Researcher: The target is a DinB-like domain-containing protein from the Bacteroidota/Chlorobiota group: MTKSEIPVMPKFFDRYINLAGNDWLLLDALTQGASFEDLIPAQTLERLGDLRYAPGKWTVKDILQHIIDTERIMSYRAMRLSRNDQTPLPGFDEEKFGEMAMGSRRTIPDLYDEYTAVRKSNIALFSSFDEEMLLRTGTCSDQKISVLALGFVLVGHATHHVNVINERYLPLLA

The starting design is a 77-residue minibinder: SREDMIPVEVDGDVYYAKDYEEAFKILKDIAKELGAEKLASDIEDYYDVKLADAPNKGVAKMGEKIKEEIEYQKKNQ

Computed backbone of the complex, before any changes:
Amino acid sequence: MTKSEIPVMPKFFDRYINLAGNDWLLLDALTQGASFEDLIPAQTLERLGDLRYAPGKWTVKDILQHIIDTERIMSYRAMRLSRNDQTPLPGFDEEKFGEMAMGSRRTIPDLYDEYTAVRKSNIALFSSFDEEMLLRTGTCSDQKISVLALGFVLVGHATHHVNVINERYLPLLA
Amino acid sequence: SREDMIPVEVDGDVYYAKDYEEAFKILKDIAKELGAEKLASDIEDYYDVKLADAPNKGVAKMGEKIKEEIEYQKKNQ
Repeated sequence: MTKSEIPVMPKFFDRYINLAGNDWLLLDALTQGASFEDLIPAQTLERLGDLRYAPGKWTVKDILQHIIDTERIMSYRAMRLSRNDQTPLPGFDEEKFGEMAMGSRRTIPDLYDEYTAVRKSNIALFSSFDEEMLLRTGTCSDQKISVLALGFVLVGHATHHVNVINERYLPLLA
Repeated sequence: SREDMIPVEVDGDVYYAKDYEEAFKILKDIAKELGAEKLASDIEDYYDVKLADAPNKGVAKMGEKIKEEIEYQKKNQ
């Protein structure tokens, strides 16, 4: 299914969905993004090291940890909604998660391995959904959202942060 | 109408934004008017980089940070 088949466009999360191509099939998009190496080479993150584009901002390791955390949360939501669970699901505090995760203490290979494992799990999860399941909706972070939309959110959120690294961090190497 | 708008409360004053992009611009601009350039940069980066979930709570969080800055400036004047 493509993003044009999303039954209700969320108000805030649409910023991530809009980064996906109109003709992208969700499972193809998830698979194309399965290797973080293909998005940003590990050597590039090693060269960036602990650089921050300004005091108090995330390192690129913090960003990758945040991508992984967000993907786990969005897929957890997708799994619950796919089971027609109507329990309102809470939001999360990105700054507190980033602070408590301490992603900067981890190695680049370790983070890349975790990203790959999480994405592989989510490809399996989303592959298990039929069209009826993908169209199921629920309440996440006070927003009405479908399983299909959550799939495109995690694709677009990863894309957003790849763009952040390219736009704000890569210039630091010049 | 105000019912469709996003309220931005800072130190008892309420502003209304059409969307979250405008809401965070209002917050950033207030911080700049206070001369709190680091806080203004932090608000912009919070919206552009870190915020992934619960944007209404994000607006409230930044409003509280501005209120703390106003109170700090009053005590040191």

Where do they meet?

Modeller: The binder's second helix and following loop lie against target aromatics F12, W58 and F92, among basic R15, K57, R77 and R168 and acidic D93, E94 and E95. All structures and outcomes here are computed, with no experiment behind them. Each step is compared with the parent, the best design so far.

Researcher: In the binder, Y47 touches target R15, loop residue A52 touches target E94, and helix 3's K61 pairs with target D93 and E95. Would Y47A+A52N+K61V be considered affinity-maturing?

Modeller: No, predicted affinity erodes sharply. No reliable binding arrangement emerges, and the blame cannot be assigned to one change.

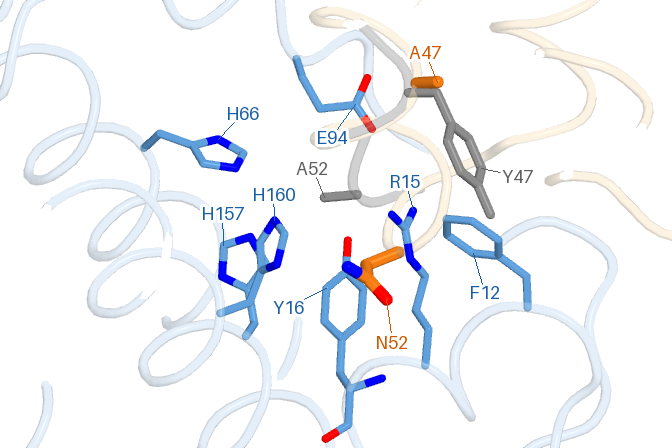
A52N and Y47A are overlaid on the parent's pose near target R15, Y16 and E94, with old side chains gray, new ones orange and target residues blue. These views use one predicted model apiece and draw its polar contacts as dashes; only those that persist from model to model count as bonds in the text.

Researcher: The binder's loop residue D53 salt-bridges target R77 and hydrogen-bonds to F92, E94 and S141. Would D53Q leave binding unaffected?

Modeller: No, predicted binding drops. Glutamine still hydrogen-bonds to target R77 but loses the salt bridge and the S141 bond, suggesting that the charge matters.

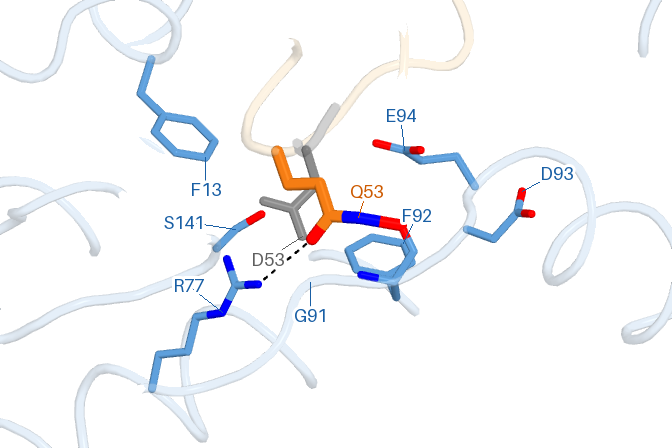
D53Q is shown with target R77, F92 and S141.

Researcher: Binder A52 rests against target E94 and bonds to it through the backbone. Is A52R likely to strengthen binding?

Modeller: No, it is predicted to weaken it greatly. The binder cannot be placed with confidence, perhaps because arginine is too bulky here.

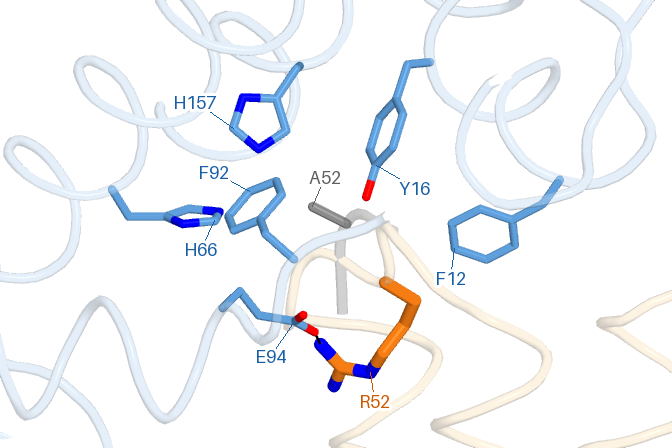
A52R is shown with target Y16, H66, E94 and H157.

Researcher: Y46, in binder helix 2, leans on target E95. Would Y46L mature affinity?

Modeller: Yes, modelled affinity improves, and this becomes the parent. Leucine keeps that contact. Binder A52 now touches target H157, while binder V49 gains a backbone bond to target H160 and loses contact with W58. A subtle reseating may explain the gain.

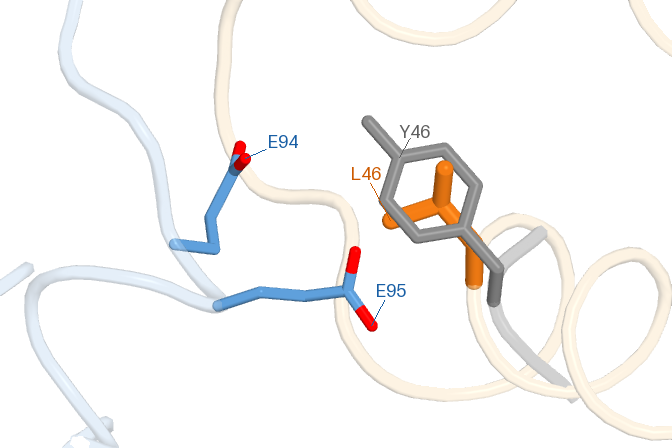
Y46L is shown beside target E94 and E95.

Researcher: Binder loop residue A54 only grazes target E94 and S141. Is it true that A54R would leave binding unaffected?

Modeller: No, predicted binding rises, and A54R is carried forward. Arginine lies along target G91 to D93, salt-bridges D93 and hydrogen-bonds to F92 and E94. Fuller engagement of this stretch probably outweighs losses elsewhere, including binder K50's salt bridge to target E95.

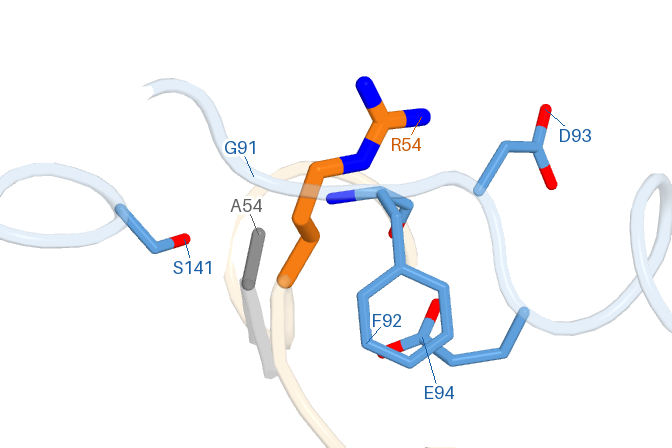
A54R is shown with target G91, F92 and D93.

Researcher: K32, in binder helix 1, has no lasting target contact. Is K32R likely to strengthen binding?

Modeller: No, the prediction is roughly neutral, so the parent stays. Arginine makes no lasting contact either, which probably explains it.

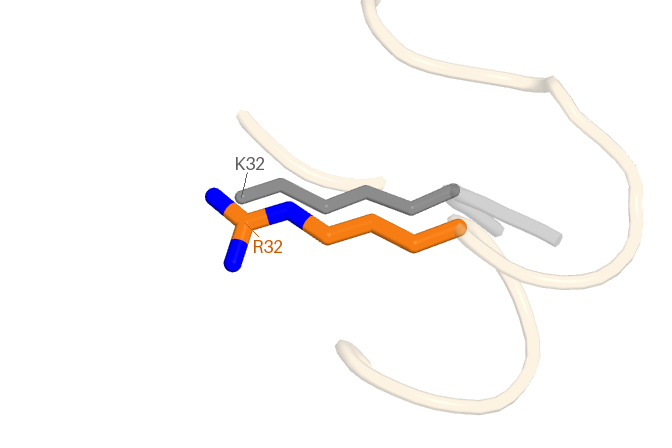
K32R is shown with no target residue nearby.

Researcher: Binder Y47 touches target R15, while binder D53 and R54 pair with target R77 and D93. Would Y47T+D53E+R54M count as affinity-maturing?

Modeller: No, computed affinity falls steeply, with no dependable docking. Disturbing both loop salt bridges could contribute, but the changes cannot be judged separately.

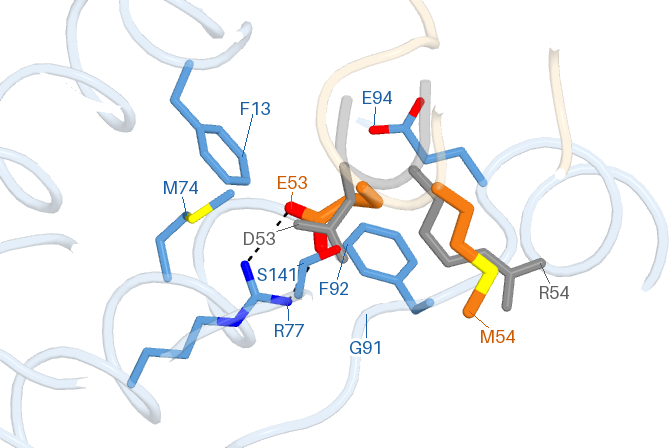
D53E and R54M are shown with target R77, F92 and S141.

Researcher: K74, in binder helix 3, makes no consistent target contact. Would binding be unaffected by K74E?

Modeller: Yes, essentially unaffected in the prediction, and the change is not kept. Glutamate also stays off the interface, so the charge reversal probably matters little.

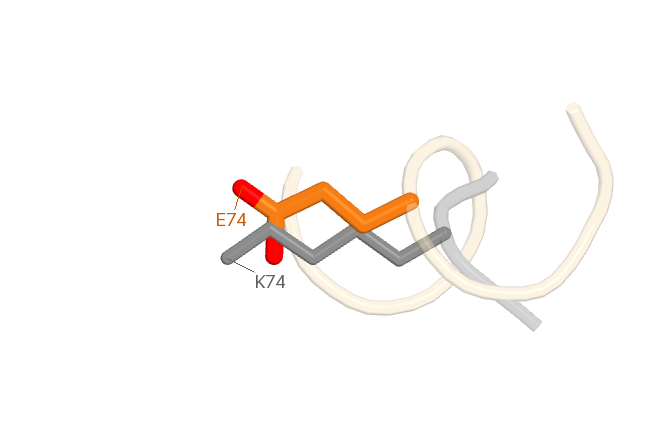
K74E is shown with no target residue close enough to draw.

Researcher: K50, in binder helix 2, lies against target W58 and E95. Is K50F likely to strengthen binding?

Modeller: No, predicted binding is much weaker. Phenylalanine touches target K57 and W58 but leaves E95, as does binder L46. Although binder D45 gains salt bridges, a rigid, neutral ring probably suits this acidic neighbourhood less than flexible, positive lysine.

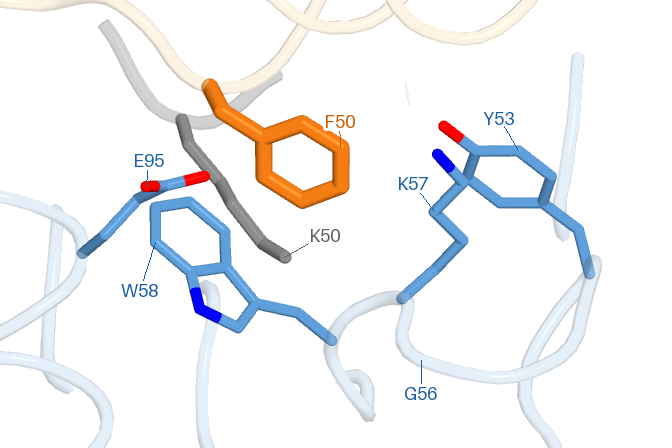
K50F is shown with target K57, W58 and E95.

Researcher: Binder R54 covers target G91 to D93 and pairs with D93. Would R54S be an affinity-maturing change?

Modeller: No, predicted affinity stays about flat, and arginine remains. Serine keeps the hydrogen bonds to target F92 and E94 and adds one to S141, while binder K50 regains its salt bridge to target E95. The D93 pairing therefore seems replaceable.

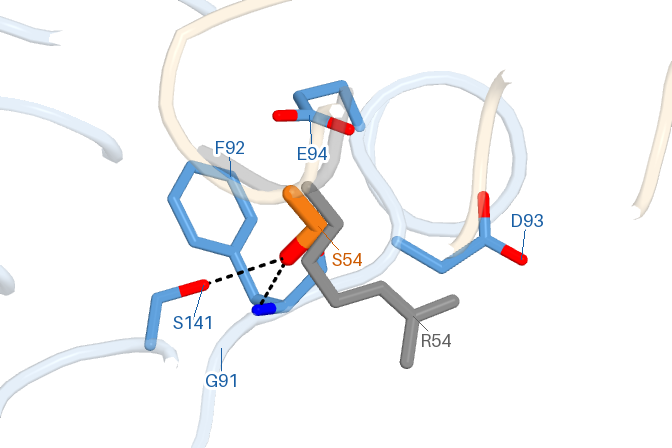
R54S is shown with target F92, E94 and S141.

Researcher: Binder D53 still pairs with target R77. Is it true that D53N would leave binding unaffected?

Modeller: No, modelled binding drops sharply, leaving no trustworthy placement. Asparagine is nearly aspartate's size but neutral, so this, alongside D53Q, points to a need for the negative charge.

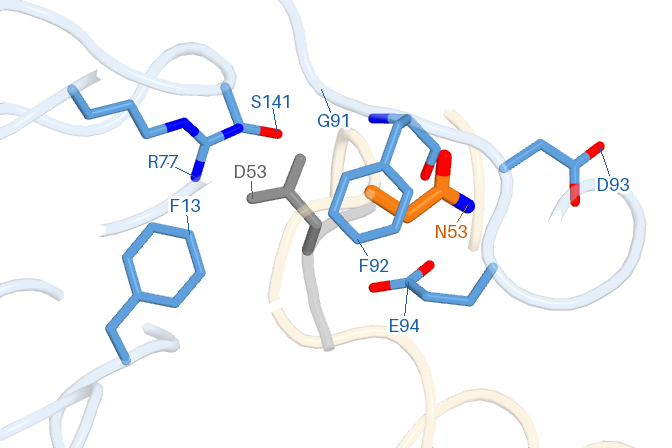
D53N is shown with target R77, F92 and S141.

Researcher: The backbone of binder loop residue L51 bonds to target Y16. Is L51V likely to tighten binding?

Modeller: No, it is predicted to be about neutral, and leucine stays. Valine keeps that bond and touches target F12, so a smaller aliphatic group apparently suffices.

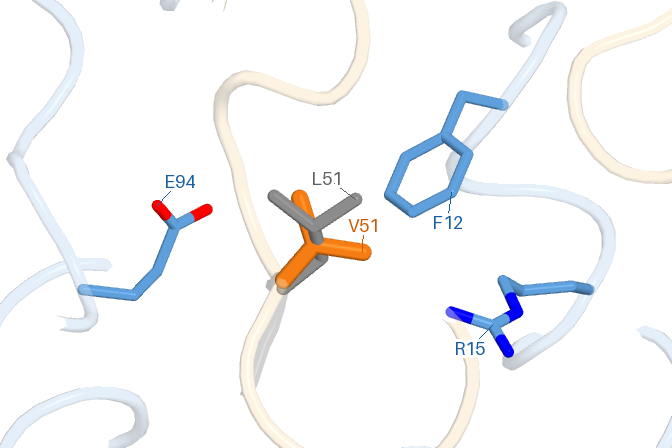
L51V is shown with target F12, R15 and E94.

Researcher: Binder Y20, in helix 1, touches target F12. In helix 2, E44 pairs with target R168 and Y47 meets target R15. Would Y20L+E44K+Y47W mature affinity?

Modeller: No, expected affinity erodes severely, and the complex is uncertain. Lysine may repel target R168, though either aromatic replacement could also be responsible.

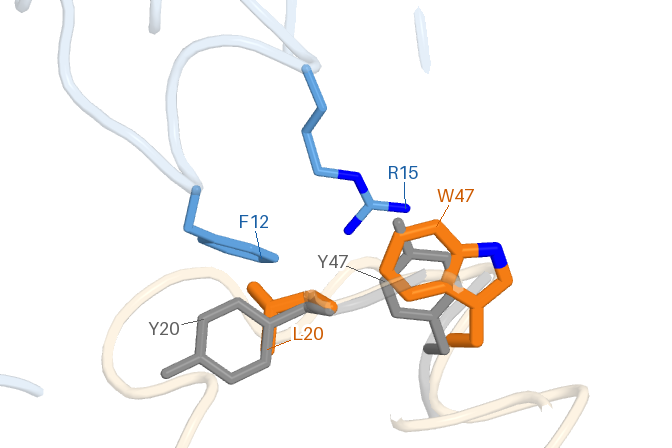
Y47W and Y20L are overlaid on the parent's pose beside target F12 and R15.

Researcher: Binder D48, in helix 2, salt-bridges target R168 and bonds through its backbone to H160. The binder's K57 and V59, in helix 3, lack stable target contacts. Would D48L+K57L+V59I leave binding unaffected?

Modeller: No, predicted binding rises, making this the parent. L48 keeps the backbone bond and nestles against target V164 and R168, L57 reaches target D93, and I59 stays uninvolved. Binder K61 gains a salt bridge to target D93, while binder R54 loses its packing there and its bond to target F92. Added nonpolar contact may help, but no change can be credited alone.

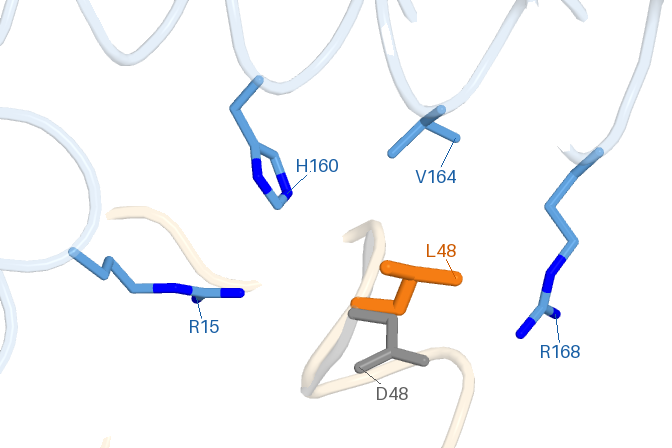
D48L is shown with target H160, V164 and R168.

Researcher: Binder L51 now touches target F12 and still bonds to Y16. Is L51Y likely to strengthen binding?

Modeller: No, it greatly weakens predicted binding, and no convincing complex forms. Since valine is tolerated, tyrosine is probably too large.

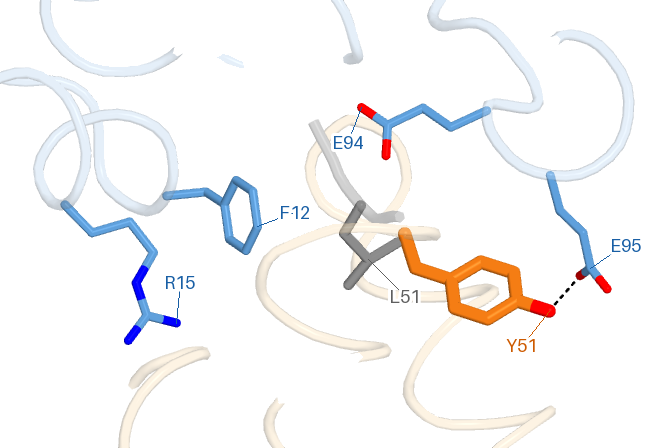
L51Y is shown with target F12, R15 and E94.

Researcher: Which design is best overall?

Modeller: The one carrying Y46L+D48L+A54R+K57L+V59I, which has a confidently modelled interface and is predicted to bind far better than the start: SREDMIPVEVDGDVYYAKDYEEAFKILKDIAKELGAEKLASDIEDLYLVKLADRPNLGIAKMGEKIKEEIEYQKKNQ

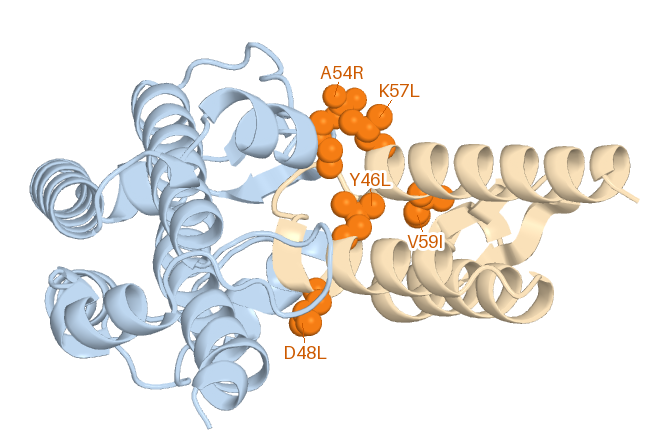
The final complex shows the target in pale blue and the binder in pale orange, with changed side chains as orange spheres.

Researcher: What does this target want from a binder?

Modeller: The predictions favor an interface carried by binder helix 2 and the following loop. They favor aspartate at 53 facing target R77, small alanine at 52, leucine or valine at 51 beside target F12, and lysine at 50 against target W58 and E95. Leucine suits binder position 46, and arginine or serine suits 54. Leucines at binder 48 and 57 are supported only together with V59I.

They disfavor neutral amides at binder 53, bulky replacements at 51 or 52, and phenylalanine at 50. Keeping binder Y47 against target R15 looks prudent, although its replacements appear only in combinations.